# Nanobody substitutions against the bacterial co-chaperonin GroES

Target, GroES: MTIRPLDNMVLVRVMSPSDRTSSGILIPETVKESPKEGLVIAIGDSTEIKVKVGDQVIFAKDMGFEINYEGNSYLILPNKAILAVIE

Starting nanobody, the binder (both chains numbered sequentially): QVQLQESGGGLVQAGESLRLSCAASGGTSSIELMGWFRQAPGKEREFVASIDVSSGLTYAMDFVKGRFTISRDNSKNTLYLQMNSLKPEDTAVYYCAAFAFGSRGRRGQVYIYWGQGTQVTVSS

Computed backbone of the complex, before any changes:
């Protein structure tokens, strides 16, 4: 399957948070839901888009259309829903 | 360490086809996304196409839409780029890239591994 975002849309793979820290302690459910982080898989054609494929980003959780494919969760987001790039 | 080796570049005439290969070795289980980038003389490196390693979902930039197809052979850990209907503006060094999460998984830093590149030259 191929997805090509249109215009100012960005395709992000939602990062499933690890259920454990490096010490093996389980992360509480409220922490797992607070940060929305993802990997940019594809970008549309608009010059307004400032992120690149491969960027790890923080995004607004309510502004996307969810797609589930082959066990992964993806979101199609408008560029304005991307709040930060994690460096 | 992930290591990437490209092959398949060369000199071709406009309208012809080439298939690039990228063999991945080392810690390949940490790779989440693979892709092709290209860099023409005097220009910045630009994204061409990607494949999500876990799902097989693919994406290609609009400027190559319908001409280039990315694929991966999981059994050989080899990424391919089939390039059809080549144009002189496709002339560039083509780089394979792998995007991997560090030891902290998806909450860790994304690392980018690059191959050495393979030259593609398309004559008019």
């Amino acid at each position: 399957m191929t997805i090509r975002p249109l215009d100012n849309m960005v395709l992000v793979r939602v990062m499933s948070p690890s259920d454990r820290t490096s010490s093996g302690i389980l992360i509480p459910e409220t922490v797992k839901e607070s940060p929305k982080e993802g990997l940019v898989i594809a970008i549309g054609d608009s010059t307004e888009i400032k992120v690149k494929v491969g960027d790890q980003v923080i995004f607004a959780k309510d502004m996307g259309f969810e797609i589930n494919y082959e066990g992964n969760s993806y979101l199609i987001l408008p560029n304005k829903a991307i709040l930060a790039v994690i460096e | 360490q992930v290591q990437l080796q490209e092959s398949g570049g060369g000199l071709v005439q406009a309208g012809e086809s080439l298939r690039l290969s990228c063999a991945a070795s080392g810690g390949t289980s940490s790779i989440e996304l693979m892709g092709w980038f290209r860099q023409a003389p005097g220009k910045e490196r630009e994204f061409v196409a990607s494949i999500d390693v876990s799902s097989g979902l693919t994406y290609a930039m609009d400027f190559v839409k319908g001409r280039f197809t990315i694929s991966r052979d999981n059994s050989k850990n080899t990424l391919y780029l089939q390039m059809n209907s080549l144009k002189p503006e496709d002339t560039a060094v083509y780089y394979c890239a792998a995007f991997a999460f560090g030891s902290r998984g998806r909450r860790g830093q994304v690392y980018i591994y690059w191959g050495q590149g393979t030259q593609v030259t398309v004559s008019s």

All structures and binding outcomes here are predictions from modeled complexes, and none is measured.

## Trial 1: p.Gln109Tyr

With p.Gln109Tyr, binding is expected to increase greatly relative to the starting design. In CDR3, Gln109 only grazes the target's Gln56 and Glu87, whereas tyrosine rests against the target's Ile86 and Glu87. The ring probably gives this C-terminal stretch a broader surface to lie on. The binder's Tyr59 also picks up target Val53. This variant becomes the baseline.

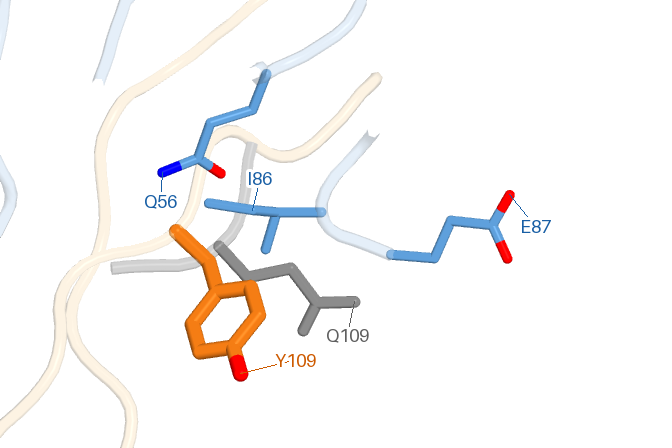
The p.Gln109Tyr site with target Gln56, Ile86 and Glu87, showing the old side chain in gray, the new one in orange and target residues in blue. The close-ups each come from a single predicted structure, whose polar contacts are dashed; the text follows the consensus of the predictions, so the two can differ.

## Trial 2: p.Leu57Lys

Predicted binding after p.Leu57Lys is much weaker. Leu57, in CDR2, nestles among the target's Met1, Thr2, Ile3, Tyr69 and Tyr74. The lysine variant cannot be placed on the target reliably, so its contacts are unknown, but putting a charge into this largely hydrophobic patch is a likely cost. Leucine stays.

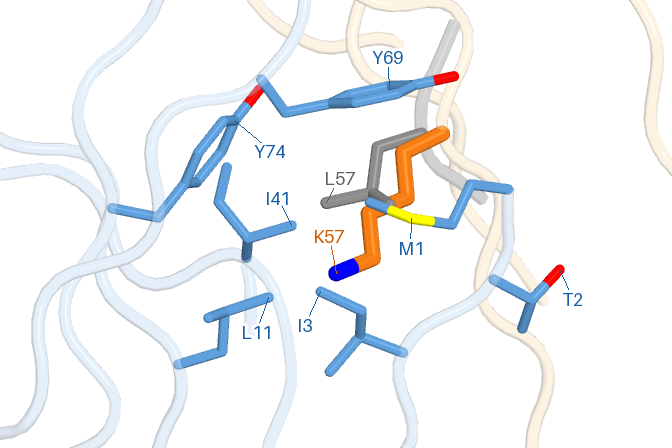
The p.Leu57Lys variant laid onto the earlier design's pose, near target Met1, Ile3, Tyr69 and Tyr74.

## Trial 3: p.Leu33Pro

The computed outcome for p.Leu33Pro, compared with the baseline, is a large loss. Leu33 of CDR1 lies against target Leu39, and with proline no convincing complex emerges. Proline removes a backbone NH and restricts the chain, so it may distort the loop as well as giving up leucine's shape. The baseline is unchanged.

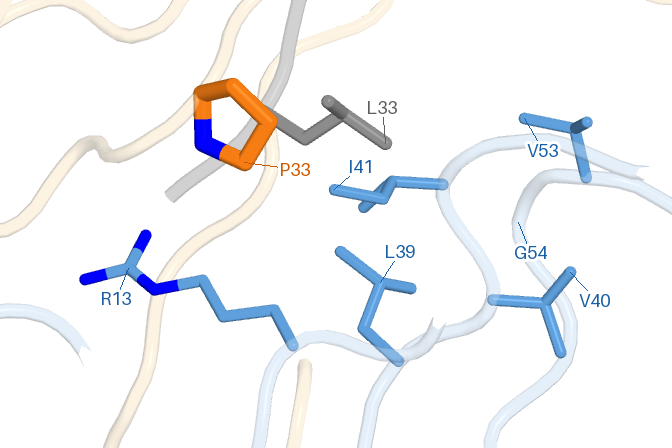
The p.Leu33Pro site with target Leu39, Val40, Ile41 and Val53.

## Trial 4: p.Val110Ile

The model suggests that p.Val110Ile leaves affinity higher than before. Both residues at this CDR3 position touch the target's Leu39 and Gln56 and hydrogen-bond to Gln56 through their backbone. Since the partners are the same, the contacts alone don't explain the gain, though the extra carbon may fill the space more snugly. Ile110 joins Tyr109 in the baseline.

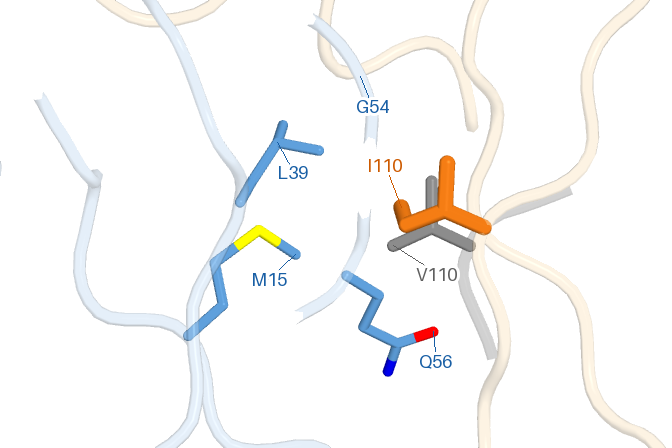
The p.Val110Ile site with target Met15, Leu39, Gly54 and Gln56.

## Trial 5: p.Ser55Thr

Once p.Ser55Thr is introduced, binding is expected to fall below the baseline. Ser55 in CDR2 sits against the target's Tyr69 and Glu70 and hydrogen-bonds to its Tyr74. Threonine keeps all of this and also presses on Asn72 and Tyr74. Touching more is not always helpful: the added methyl may crowd a spot that serine already fills. Serine is retained.

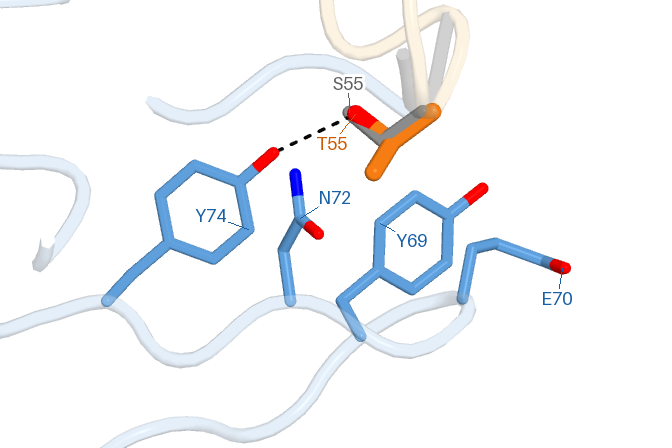
The p.Ser55Thr site with target Tyr69, Glu70, Asn72 and Tyr74.

## Trial 6: p.Arg107Trp

Modeled binding after p.Arg107Trp is weaker. Arg107, in CDR3, forms a salt bridge with target Glu37 and leans on target Ile86, while tryptophan finds no lasting partner. Elsewhere, binder Glu32 settles against target Arg13, and binder Tyr59 loses target Arg4. Trading a charge pair for an unengaged ring is the likely problem, and arginine stays.

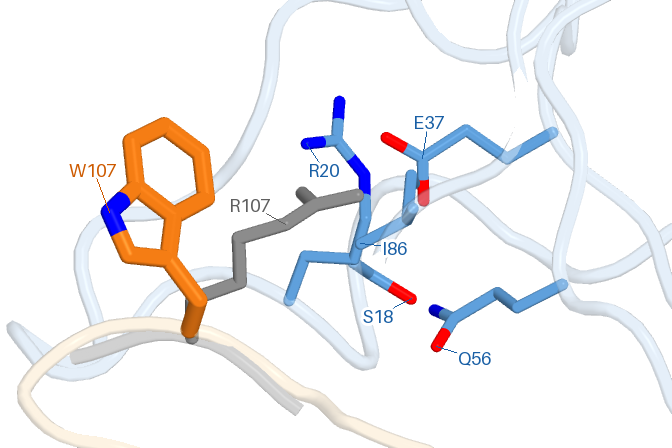
The p.Arg107Trp site with target Glu37, Gln56 and Ile86.

## Trial 7: p.Glu32Gln

Against the baseline, the predicted outcome for p.Glu32Gln is a wash. Glu32 in CDR1 makes a salt bridge to target Arg13 and touches target Met15. Glutamine gives up the Met15 contact and meets Arg13 with a hydrogen bond. A neutral polar partner of similar size apparently serves about as well as the acid. The baseline keeps Glu32.

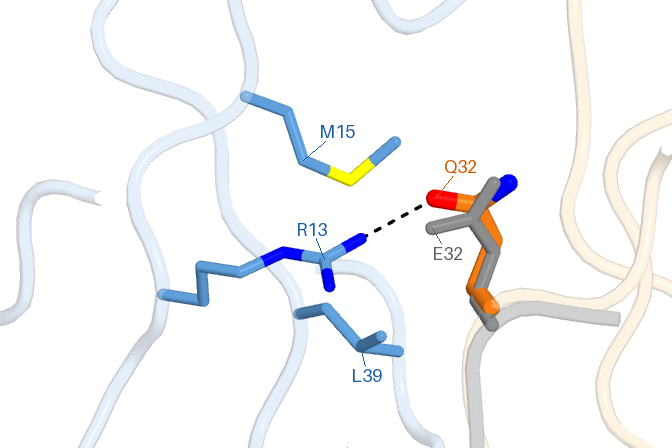
The p.Glu32Gln site with target Arg13, Met15 and Leu39.

## Trial 8: p.Gly108Val

The model puts affinity with p.Gly108Val lower than before. The backbone hydrogen bond from this CDR3 position to target Gln56 survives, and valine adds contact with target Arg20, but binder Glu32 loses target Met15. Glycine can adopt backbone angles that are difficult for a beta-branched residue, so valine may strain the loop. Gly108 remains.

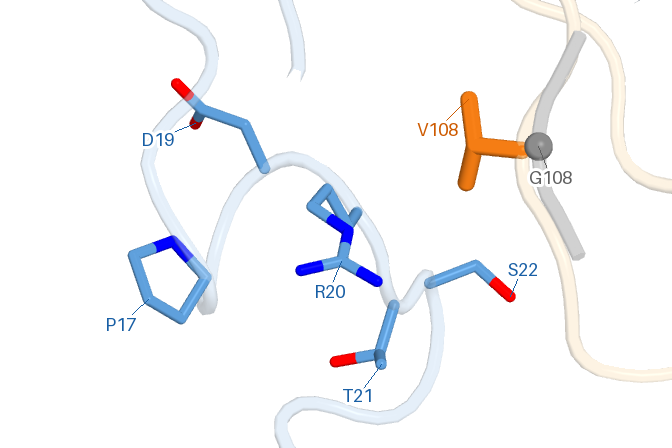
The p.Gly108Val site with target Pro17, Asp19, Arg20, Thr21 and Ser22.

## Trial 9: p.Leu33Ile

With p.Leu33Ile, binding is expected to drop far below the baseline. In the current complex, Leu33 only brushes the target's Leu39, Val40, Ile41, Val53 and Gly54. Isoleucine makes firmer contact with Leu39 and Ile41, while neighboring binder Glu32 loses target Met15. These changes hardly explain so large a drop. Taken with the proline result, it suggests that leucine helps hold CDR1 in shape, and leucine stays.

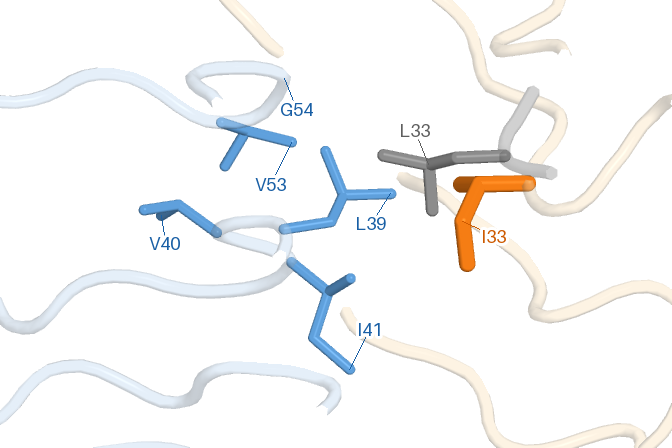
The p.Leu33Ile site with target Leu39, Val40, Ile41, Val53 and Gly54.

## Trial 10: p.Leu57Ile

Predicted binding after p.Leu57Ile is stronger. Leu57 now contacts the target's Met1, Ile3 and Tyr69, and isoleucine holds these while also reaching Tyr74. Nearby, binder Asp52 gains contact with target Ile41, and binder Tyr59 with target Ile43. Moving the branch point preserves size and hydrophobicity and seems to seat CDR2 better. Ile57 is carried forward with Tyr109 and Ile110.

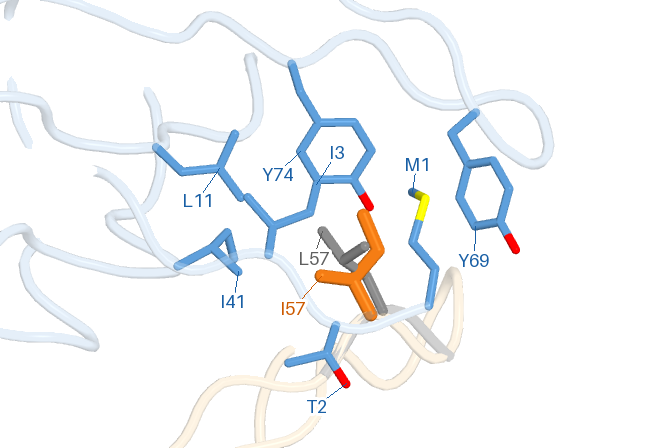
The p.Leu57Ile site with target Met1, Ile3, Tyr69 and Tyr74.

## Trial 11: p.Glu32Tyr

The modeled result for p.Glu32Tyr is a heavy loss against the baseline. Tyrosine abandons the target's Arg13 and Met15, lying instead on its Leu39 and hydrogen-bonding to the Gly54 backbone. Binder Asp52 stops packing against Arg13, binder Arg104 loses its hydrogen bond to the target's Glu87 backbone, and binder Tyr109 leaves target Ile86. Because neutral glutamine is tolerated, bulk and the missing Arg13 interaction are likelier causes than loss of charge. Glu32 is kept.

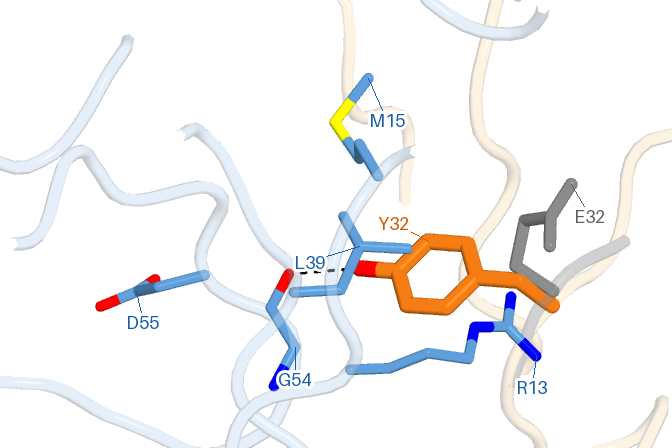
The p.Glu32Tyr site with target Arg13, Met15, Leu39 and Gly54.

## Trial 12: p.Phe99Tyr

The model suggests that p.Phe99Tyr leaves affinity about where it was. Either ring at this CDR3 position lies over target Gly54, and the tyrosine hydroxyl adds a hydrogen bond to the backbone of target Val53. That bond may only repay the cost of taking the hydroxyl out of water. The baseline keeps phenylalanine.

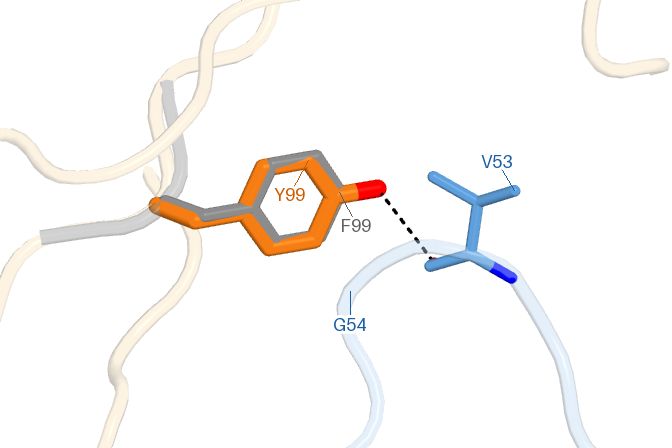
The p.Phe99Tyr site with target Val53 and Gly54.

## Trial 13: p.Ile57Arg

Once p.Ile57Arg is made, binding is expected to decrease sharply. Ile57 fits against the target's Met1, Ile3, Tyr69 and Tyr74, whereas the arginine variant has no dependable binding geometry. This echoes lysine and supports the inference that the patch rejects long, positively charged side chains. Isoleucine stays.

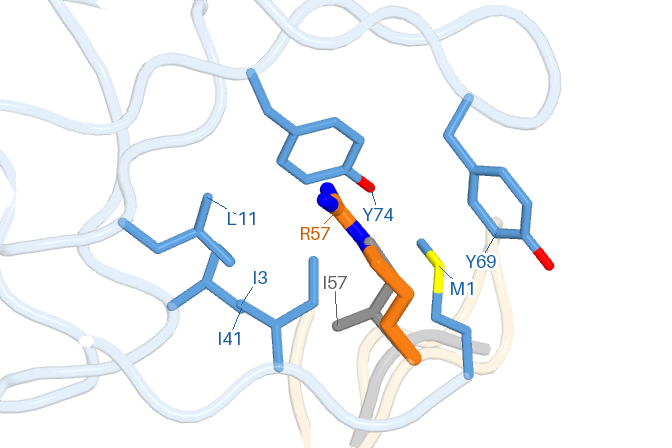
The p.Ile57Arg variant laid onto the earlier design's pose, near target Met1, Ile3, Tyr69 and Tyr74.

## Trial 14: p.Ile57Phe

Computed binding after p.Ile57Phe is weaker. The ring keeps the target's Met1 and Ile3 but trades Tyr69 and Tyr74 for Thr2, Leu11 and Ile41. Next door, binder Thr58 loses its backbone pairing with Met1 and Ile3, and binder Tyr59 loses target Arg4, although binder Glu32 gains a backbone hydrogen bond to target Arg13. Hydrophobicity alone appears insufficient, as the larger ring probably pries CDR2 away from the target's N-terminus. Ile57 is retained.

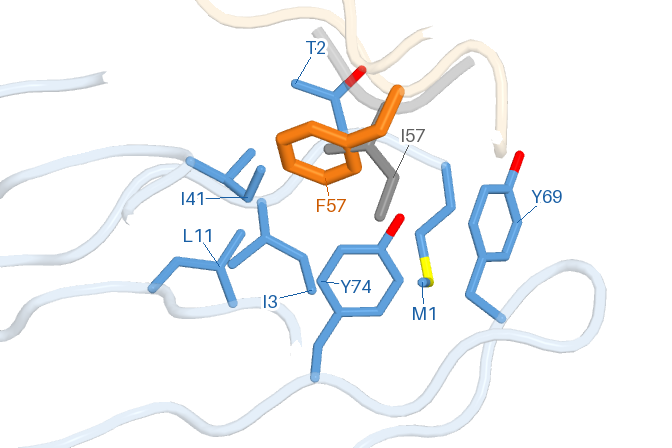
The p.Ile57Phe site with target Met1, Thr2, Ile3, Leu11 and Ile41.

## Trial 15: p.Ser54Asn

For p.Ser54Asn, the prediction is essentially a tie with the baseline. Ser54 in CDR2 hydrogen-bonds to the target's Arg13 and Asn72, while asparagine simply rests against Arg13. Binder Glu32 gains a backbone hydrogen bond to that arginine. Either the changes offset one another or the serine's bonds contribute little. Ser54 remains.

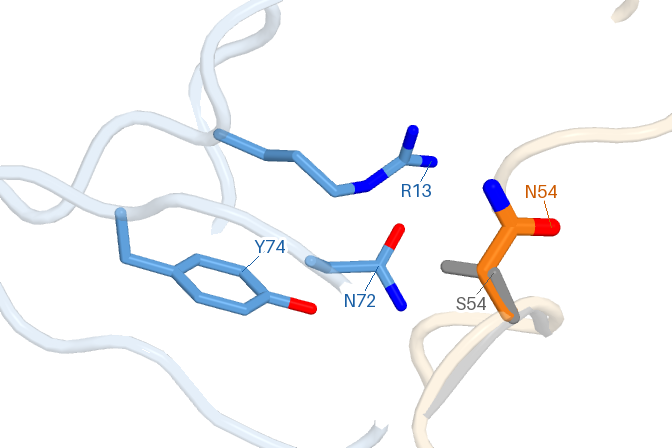
The p.Ser54Asn site with target Arg13, Asn72 and Tyr74.

## Trial 16: p.Asp52Tyr

The model suggests that p.Asp52Tyr leaves affinity far lower than before. Asp52, in CDR2, tucks against the target's Arg13 and Ile41, forming a salt bridge with Arg13 and a hydrogen bond with Tyr74. The tyrosine variant yields no trustworthy complex. It removes the charge and adds much bulk, and this trial cannot separate the two effects. Aspartate stays.

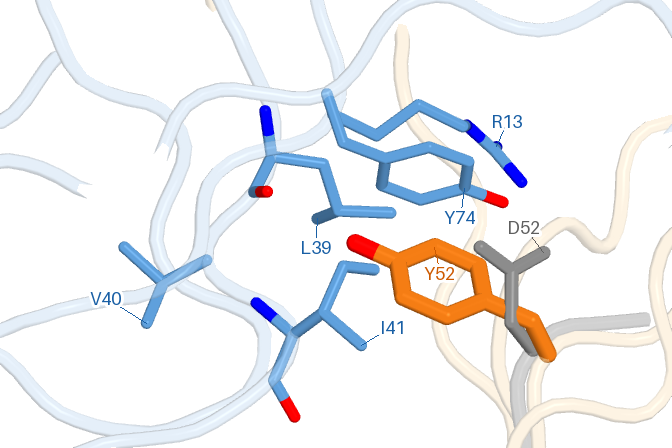
The p.Asp52Tyr variant laid onto the earlier design's pose, near target Arg13, Ile41 and Tyr74.

## Trial 17: p.Ser55Leu

With p.Ser55Leu, binding is expected to decline steeply from the baseline. Leucine touches the target's Met1, Tyr69 and Tyr74, but loses serine's contact with Glu70 and its hydrogen bond to Tyr74. Binder Ile57 shifts from Met1 and Tyr69 toward target Leu11 and Ile41, and binder Asp52 no longer packs against target Arg13. Threonine keeps the hydrogen bond and still loses ground, so size probably matters here, with leucine large enough to displace its neighbors. Ser55 is kept.

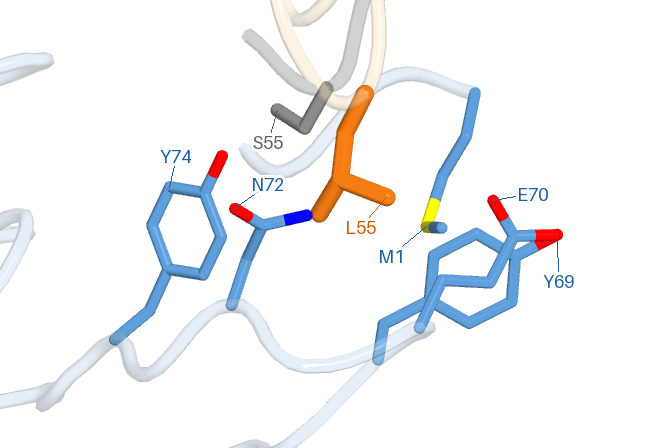
The p.Ser55Leu site with target Met1, Tyr69, Glu70 and Tyr74.

## Trial 18: p.Ser50Thr

Predicted binding after p.Ser50Thr is weaker. Ser50, in CDR2, makes only glancing contact with the target's Ile41 and Val53. Threonine sits more firmly on Val53, but binder Asp52 loses its contact with Ile41. The methyl may act as a spacer, holding this part of the binder away from the target. The baseline keeps serine.

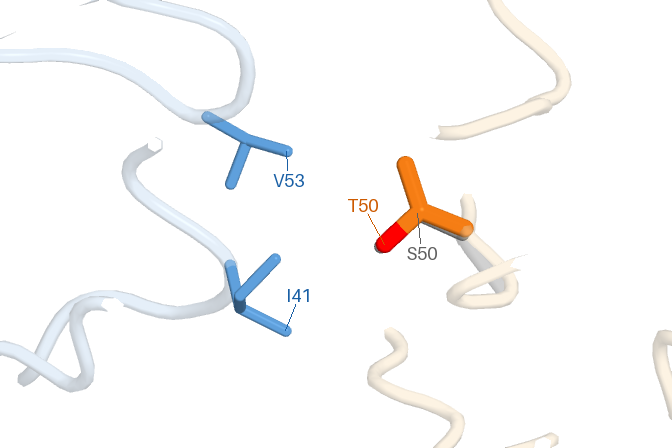
The p.Ser50Thr site with target Ile41 and Val53.

## Trial 19: p.Tyr59Lys

Compared with the baseline, the computed outcome for p.Tyr59Lys is a large loss. Tyr59 of CDR2 spreads across the target's Arg4, Ala42, Ile43 and Val53 and hydrogen-bonds to the Ile43 backbone. With lysine, the binder finds no reliable position. A flexible chain is probably a poor replacement for that flat ring, and its charge may be unwelcome near Arg4. Tyrosine stays.

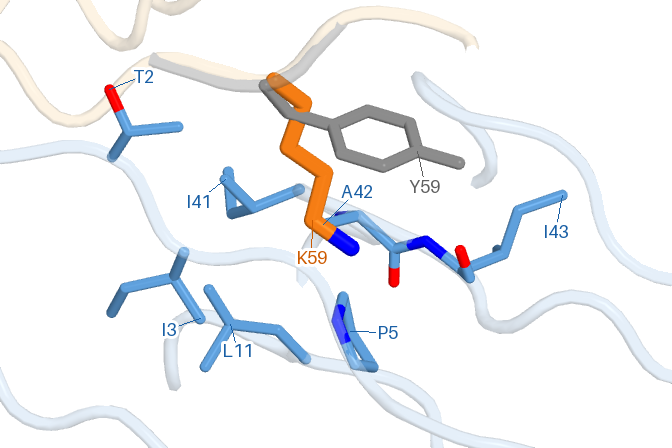
The p.Tyr59Lys variant laid onto the earlier design's pose, near target Ile3, Pro5, Ala42 and Ile43.

## The resulting design

The best design overall is p.Leu57Ile/p.Gln109Tyr/p.Val110Ile. It is predicted to bind far more strongly than the starting nanobody, and its interface is modeled with confidence.

Final sequence: QVQLQESGGGLVQAGESLRLSCAASGGTSSIELMGWFRQAPGKEREFVASIDVSSGITYAMDFVKGRFTISRDNSKNTLYLQMNSLKPEDTAVYYCAAFAFGSRGRRGYIYIYWGQGTQVTVSS

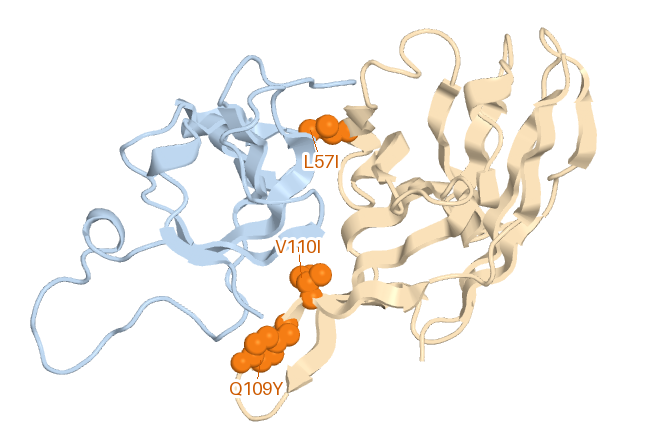
The whole final complex, with the target in pale blue, the binder in pale orange and the side chains that differ from the start as orange spheres.

## What GroES wants from a binder

In CDR2, the predictions favor a close fit. Binder position 57 wants a medium aliphatic side chain, with isoleucine the best of those tried, against the target's Met1, Ile3, Tyr69 and Tyr74. That leaves binder Thr58 paired with the target's N-terminal backbone. Keep the binder's Tyr59 over target Arg4, Ala42, Ile43 and Val53, and its Asp52 between target Arg13 and Tyr74. Binder positions 50 and 55 do best as serine, while 54 accepts serine or asparagine.

In CDR3, the predictions favor tyrosine at 109 against target Ile86 and Glu87, and isoleucine at 110 against target Leu39 and Gln56. They also favor glycine at 108 and arginine at 107, opposite target Glu37. Either phenylalanine or tyrosine serves at 99. In CDR1, they favor leucine at 33 and a polar partner for target Arg13 at 32, whether glutamate or glutamine.

The models argue against positive charge at binder positions 57 and 59, aromatic rings at 32, 52, 57 and 107, and extra bulk at 50, 55 and 108. New contacts deserve caution when they come at the expense of a neighbor's, and even a swap as mild as leucine to isoleucine is predicted to help at 57 but hurt badly at 33.